Editing a nanobody against a TfoX N-terminal domain-containing protein

The target is a bacterial TfoX N-terminal domain-containing protein, with this sequence: MAPKHDGFRDFVLDQLNGLPGLTHRAMFGGYGLYCGRVFFGIIHKGRLYFKTNAATAPRYREREMKRFRPNAKQTLNTYYEVPVDVLEDAGELTIWAQQASNL

The starting nanobody, numbered sequentially rather than by an antibody scheme, is: QVQLVESGGGLVQAGGSLRLSCAASGYTISDGMFGWYRQAPGKERELVAGIQVEIGWLYYADSVKGRFTISRDNAKNTVYLQMNSLKPEDTAVYYCAANPDTSRRFGYWGQGTQVTVSS

Backbone model:
Amino acid sequence: MAPKHDGFRDFVLDQLNGLPGLTHRAMFGGYGLYCGRVFFGIIHKGRLYFKTNAATAPRYREREMKRFRPNAKQTLNTYYEVPVDVLEDAGELTIWAQQASNL
Amino acid sequence: QVQLVESGGGLVQAGGSLRLSCAASGYTISDGMFGWYRQAPGKERELVAGIQVEIGWLYYADSVKGRFTISRDNAKNTVYLQMNSLKPEDTAVYYCAANPDTSRRFGYWGQGTQVTVSS
Repeated sequence: MAPKHDGFRDFVLDQLNGLPGLTHRAMFGGYGLYCGRVFFGIIHKGRLYFKTNAATAPRYREREMKRFRPNAKQTLNTYYEVPVDVLEDAGELTIWAQQASNL
Repeated sequence: QVQLVESGGGLVQAGGSLRLSCAASGYTISDGMFGWYRQAPGKERELVAGIQVEIGWLYYADSVKGRFTISRDNAKNTVYLQMNSLKPEDTAVYYCAANPDTSRRFGYWGQGTQVTVSS
């Protein structure tokens, strides 16, 4: 049930410790991230993905981030992997997470 | 209160098809997560197919990929499992389950519906 990379989940949650209303739920070998009732993020197989729209997706694409593909037959077009430099900076990660949760 | 009611089980020949339905009340299927589980005699309950409704994230167990399809009808507040090319190994009680997006206890379950596939 829990993914084999539980340490990565814990790292992400710790980085986002300052995000009010953050919760997470296990799903399909990973986790969904919520701010209040808003689903905004995915943890899956050691990677973090945030929700995007037409205005926010370019900053992910400029960093050559890929869309979330949970399996060979499915791509979730509005979820992009968070760049590692953003992931490792708690302040910046929180800003990107807040942006994703407001879409 | 949440209720899930399965229907559509029965006896079918190998190679046949069945469509299971899970009608929900007290819970809106337009958000959250649904799963179809099955339990064969002497075995643990296993997740067969699932959907995270908000973003359309689909899951299928390897044993049913290409044969089973999960779908929903929001107007009827109902989730379906289309089971094609059935095998005797698919014989089990099938349960619909919902995991609402809350901090409360999770795992609402239906009563189960028997699927028996004869060789």

All structures and binding changes here are computed predictions, not measurements.

The first candidate gives the nanobody leucine in place of Gln52 and isoleucine in place of Leu58, both in CDR2, and phenylalanine in place of Pro100 in CDR3. Gln52 lies against target Met27 and Phe39, while the backbones of Leu58 and Pro100 hydrogen-bond to target Gln74 and Arg25, respectively. This variant is predicted to bind more strongly than the starting design, and becomes the reference. Leu52 keeps both hydrophobic neighbors, which may suit it better than glutamine. Ile58 adds a backbone bond to target Asn71, while Phe100 only grazes Arg25. No single edit can be credited.

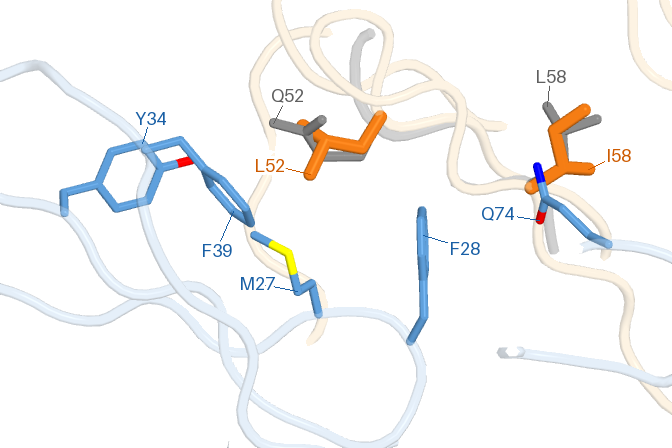
Leucine in place of Gln52 and isoleucine in place of Leu58 near target Met27, Phe39 and Gln74, with old side chains gray, new ones orange and target residues blue. In every panel, a dashed line is a polar contact in that particular model; the description keeps to bonds found in a majority of the models.

Next, CDR3 receives leucine in place of both Asn99 and Asp101, and glutamine in place of Thr102. The first two brush target Arg25, and Thr102 hydrogen-bonds to the backbone of target Ala26 and Met27. After these edits, the binder is expected to bind more loosely, so the reference stays. Neither leucine makes substantial contact, and Gln102 rests on target Arg37 instead. The lost hydrogen bonds may contribute.

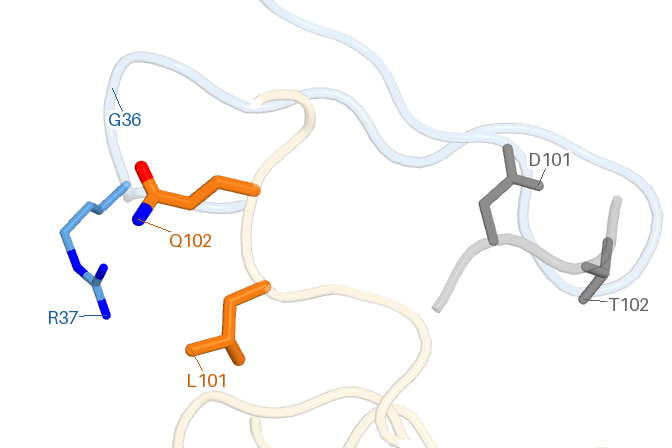
Glutamine in place of Thr102 and leucine in place of Asp101 near target Gly36 and Arg37, with the old binder overlaid on the new pose.

Another candidate has tyrosine in place of Gly50, valine in place of Ile55 and glutamine in place of Asn99. Gly50 grazes target Phe28, Ile55 meets target Phe39, Leu76 and Tyr79, and Asn99 brushes target Arg25. Put simply, these edits are predicted to make the binder stick much less tightly, and are dropped. The model cannot place it reliably. Crowding by tyrosine is one possible cause.

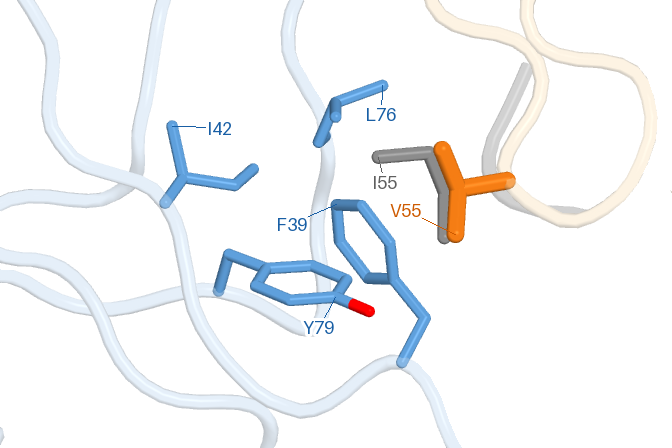
Valine in place of Ile55, with target Phe39, Ile42, Leu76 and Tyr79.

Now consider asparagine in place of Gly56, whose backbone bonds to target Gln74, and aspartate in place of Gly107, a CDR3 residue without lasting target contact. This pair is expected to weaken binding, so it is set aside. The Gln74 bond survives, Asp107 finds no partner, and the binder's Asp101 gains a backbone bond to target Arg25. These contacts do not explain the decline.

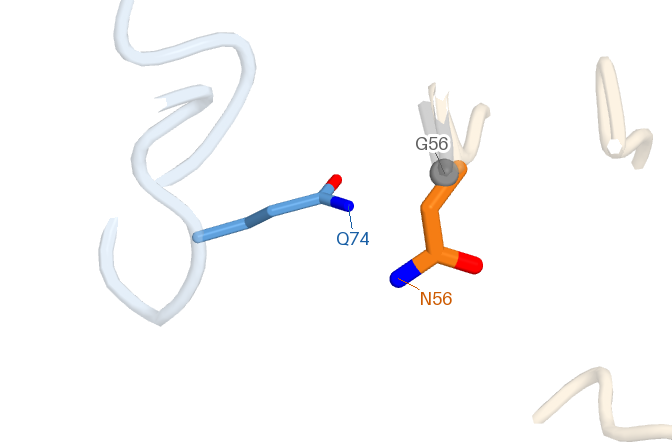
Asparagine in place of Gly56, with target Gln74.

The next edits are valine in place of Ile55, tryptophan in place of Asn99 and proline in place of Asp101. Ile55 touches target Phe39, Leu76 and Tyr79, while the other two only skim target Arg25. For this trio, predicted binding improves, and all three enter the reference. Trp99 lies against target Arg25 and Tyr34, and Pro101 against Tyr34 and Arg37. Rings can pack well with arginine and tyrosine, which may outweigh the contacts lost between Val55 and target Leu76 and between framework Leu47 and target Phe28.

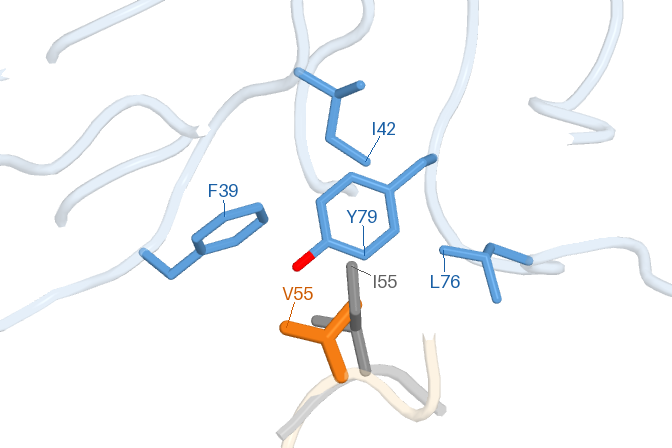
Valine in place of Ile55, shown among target Phe39, Ile42, Leu76 and Tyr79.

A further candidate carries isoleucine in place of Gly50, methionine in place of Leu52 and tryptophan in place of Thr102. Gly50 skims target Phe28, Leu52 meets target Met27 and Phe39, and Thr102 now rests on target Arg37. This variant is predicted to bind far more weakly than the reference, which stays. No dependable pose emerges, so the cause is unresolved.

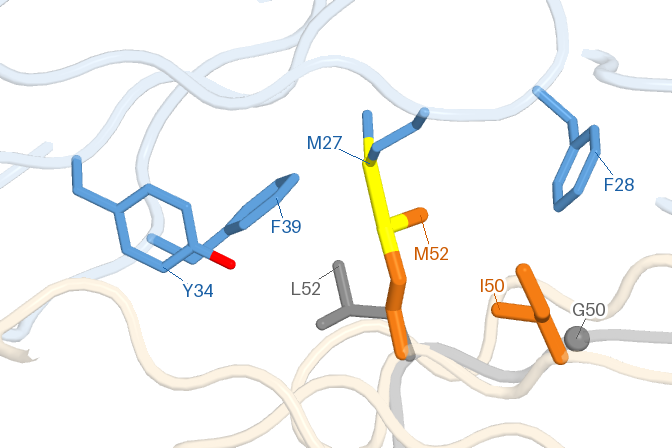
Methionine in place of Leu52 and isoleucine in place of Gly50, with target Met27, Phe28, Tyr34 and Phe39.

A single edit puts valine in place of Tyr59, a CDR2 residue lying against target Phe28. After it, the binder is expected to bind much more loosely, and tyrosine is retained. Val59 still reaches Phe28, and Val55 regains target Leu76. A small branched side chain probably cannot replace the broad contact between two aromatic rings.

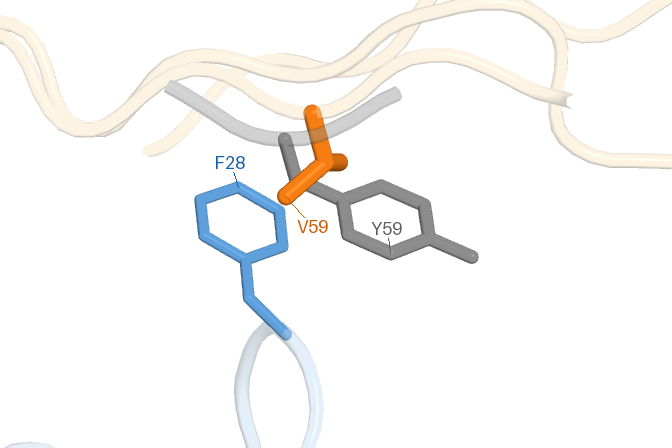
Valine in place of Tyr59, with target Phe28.

The next candidate has leucine in place of Ile58, restoring the original residue, and aspartate in place of Gly107. Ile58 bonds through its backbone to target Gln74, and Gly107 has no regular partner. Put simply, the pair is predicted to make the binder stick more tightly, and both join the reference. Leu58 keeps the bond and also nestles against Gln74, while Asp107 forms a salt bridge with target Arg25. The binder's Trp57 loses target His44. Asp107 made no such bridge earlier, so its value may depend on the altered CDR3.

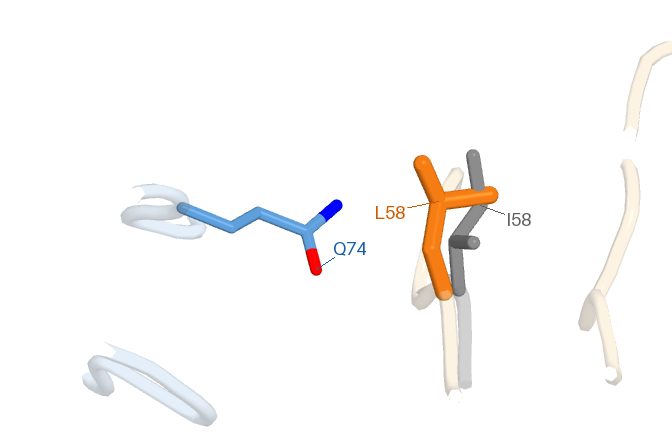
Leucine in place of Ile58, with target Gln74.

Now methionine stands in place of both Gly50 and Tyr59, with alanine in place of Ile51. All three original residues adjoin target Phe28, though only Tyr59 makes full contact. These edits are expected to weaken binding greatly, and none is kept. Both methionines reach target Met27 and Phe28, but the binder shifts. Despite gaining other contacts, it loses those of Met33, Val55 and Gly56 with target Phe28, Phe39 and Gln74, respectively. Added bulk may be displacing it.

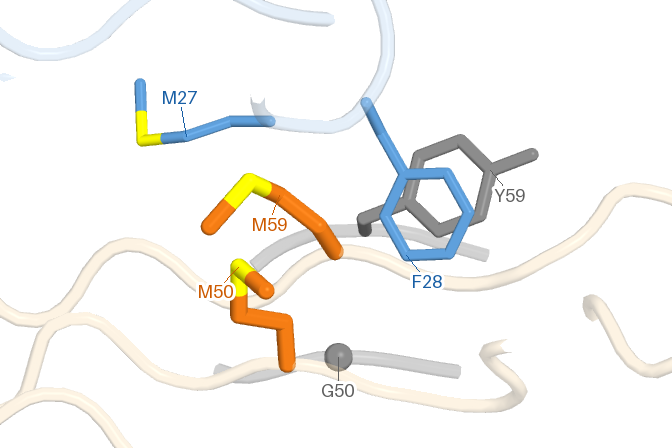
Methionine in place of Gly50 and Tyr59, with target Met27 and Phe28.

Take next phenylalanine in place of Leu52, which rests on target Phe39. For this edit, predicted binding worsens sharply, so leucine stays. Phe52 touches both target Met27 and Phe39, and the binder's Trp57 regains target His44, but its Asp31 loses a salt bridge to target Arg37. The ring may be too large to fit without disturbing its surroundings.

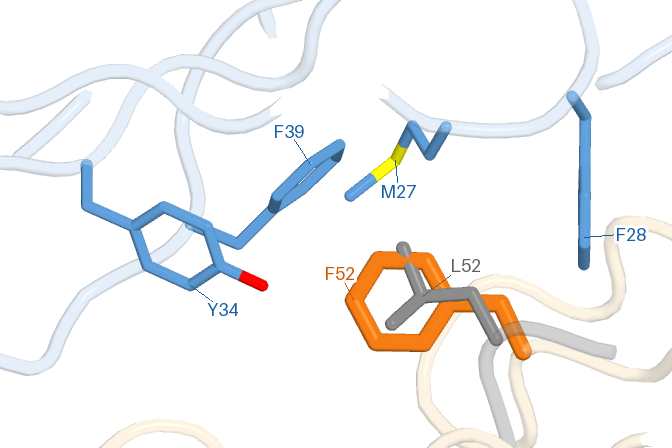
Phenylalanine in place of Leu52, with target Met27, Phe28, Tyr34 and Phe39.

Another single edit puts aspartate in place of Gly50, at the edge of target Phe28. This variant is predicted to bind far more weakly than the reference, and is discarded. Asp50 presses on Phe28, and new contacts include a salt bridge from the binder's Glu54 to target Lys51, while its Met33 loses target Arg25. A charge beside a hydrophobic ring is probably costly, as may be any side chain here.

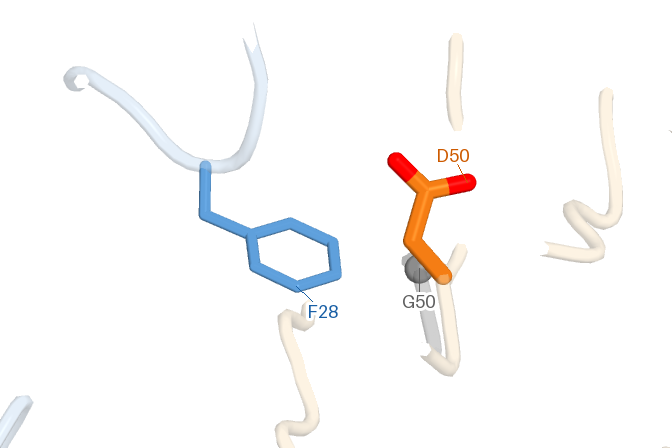
Aspartate in place of Gly50, with target Phe28.

The following candidate has tryptophan in place of Phe34 in CDR1 and arginine in place of Leu52. Phe34 grazes target Phe28, and Leu52 contacts target Phe39. After these edits, the binder is expected to bind much more loosely, and the reference stands. The variant's placement is uncertain. Arginine plausibly suits this hydrophobic site poorly, though tryptophan could also be responsible.

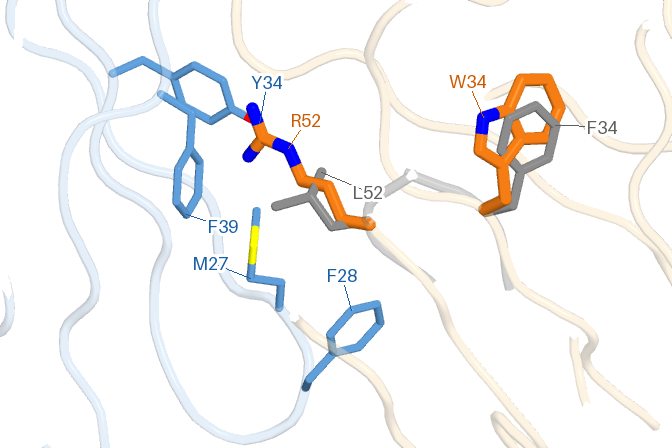
Arginine in place of Leu52 and tryptophan in place of Phe34, overlaid on the earlier pose with target Met27, Phe28, Tyr34 and Phe39.

Then come glutamate in place of Tyr59 and valine in place of Thr102, residues that touch target Phe28 and Arg37, respectively. Put simply, the pair is predicted to make the binder stick much less tightly, and is not adopted. Both new residues keep those partners. Losing the aromatic ring at 59 is the likelier cause, since valine there is costly on its own.

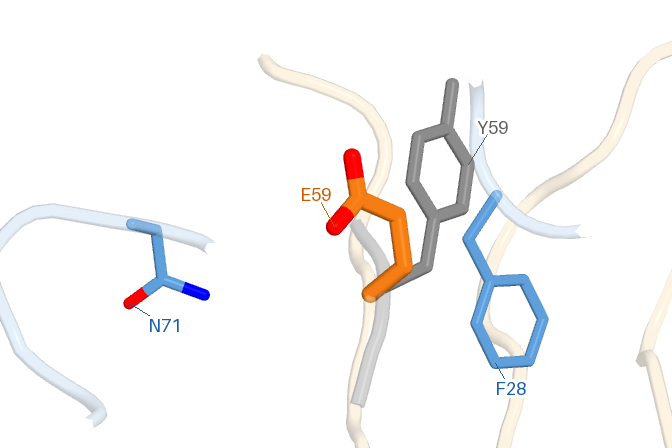
Glutamate in place of Tyr59, with target Phe28 and Asn71.

Asparagine in place of Gly50 again changes the residue skimming target Phe28. It is expected to weaken binding greatly, so glycine remains. Asn50 and Leu52 both meet Phe28, and the binder's Glu54 pairs with target Lys51. Because asparagine is neutral, charge alone cannot explain this position's intolerance. Lack of room seems more likely.

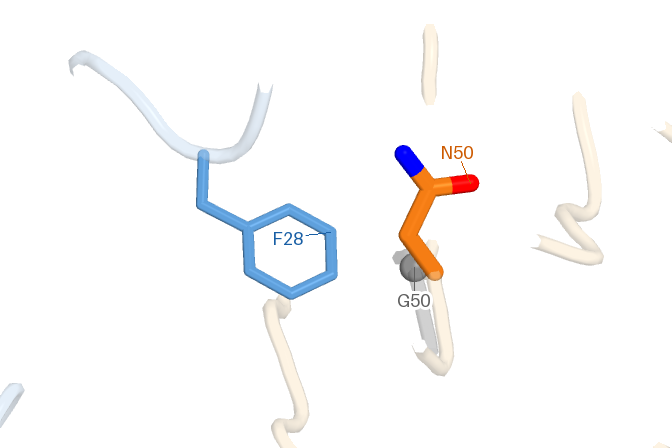
Asparagine in place of Gly50, with target Phe28.

Next is glutamine in place of Gly56, whose backbone hydrogen-bonds to target Gln74. For this edit, predicted binding holds about level, and the reference is unchanged. The bond persists and no contact is added, suggesting that the backbone does the work here.

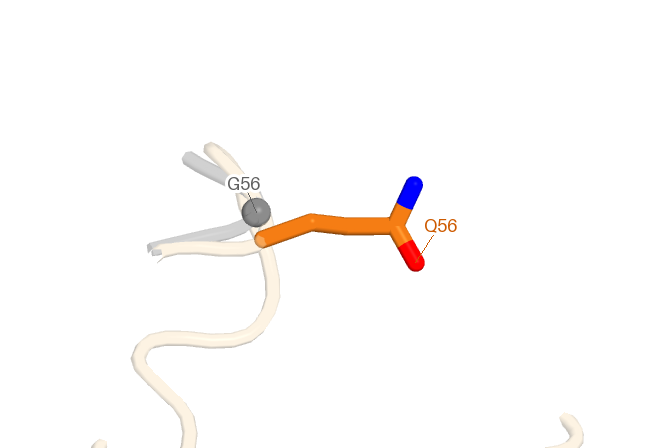
Glutamine in place of Gly56, with no target residue near enough to be drawn.

Another candidate combines tyrosine in place of Gly50 with valine in place of Ile51, both on the fringe of target Phe28. It is predicted to bind far more weakly than the reference, and is dropped. No reliable pose is found, which again fits crowding at position 50, although the valine is not tested alone.

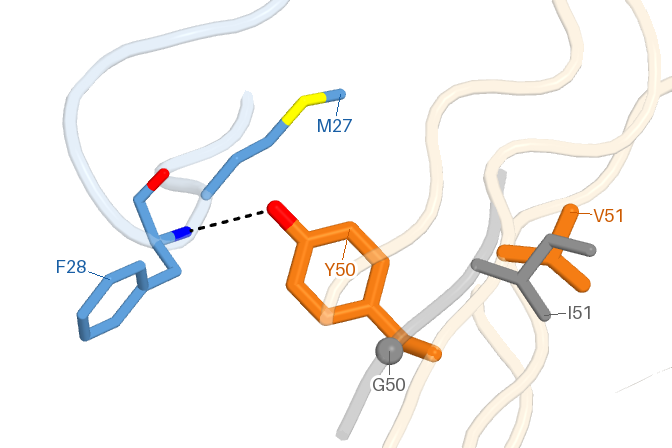
Tyrosine in place of Gly50 and valine in place of Ile51, with target Met27 and Phe28.

In CDR1, consider leucine in place of Met33, which lies against target Arg25, Met27 and Phe28. After this edit, the binder is expected to bind more tightly, and it becomes the reference. Leu33 keeps the same partners, so the contacts alone do not explain the gain. Its less flexible side chain may fit at lower cost.

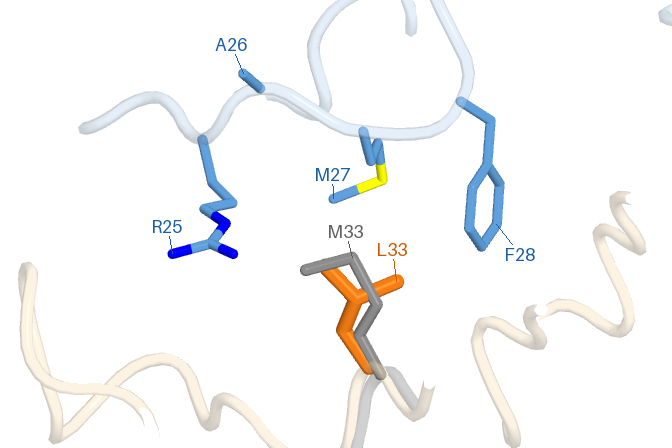
Leucine in place of Met33, with target Arg25, Ala26, Met27 and Phe28.

This reference is the best design overall, with a confidently modelled interface and much stronger predicted binding than the start. It carries Leu33, Leu52, Val55, Trp99, Phe100, Pro101 and Asp107: QVQLVESGGGLVQAGGSLRLSCAASGYTISDGLFGWYRQAPGKERELVAGILVEVGWLYYADSVKGRFTISRDNAKNTVYLQMNSLKPEDTAVYYCAAWFPTSRRFDYWGQGTQVTVSS

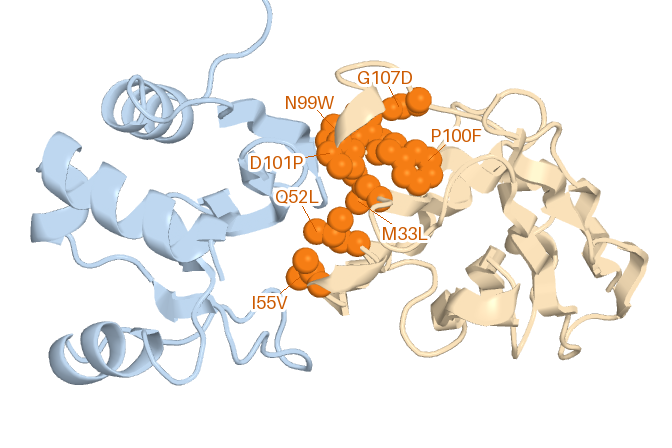
The final complex, with the target pale blue, the binder pale orange and side chains that differ from the start as orange spheres.

The predictions favor a binder that covers the target's hydrophobic surface with closely fitted side chains. Leucine suits position 33, against target Met27 and Phe28, and position 52, against Phe39, while Val55 meets Phe39 and Tyr79. Aromatic Tyr59 lies on Phe28. Trp57, never varied, spans target Met27, Phe28, Ile42, His44, Phe68, Pro70 and Leu76. The binder's backbone at 56 and 58 hydrogen-bonds to target Gln74. In CDR3, the favored combination sets Trp99 and Pro101 against target Arg25, Tyr34 and Arg37, with Thr102 also on Arg37 and acidic Asp107 paired with Arg25.

The predictions argue against any replacement tried for Gly50, against losing the ring at 59, and against bulkier residues at 52. Extra contacts are not enough if the side chain making them does not fit.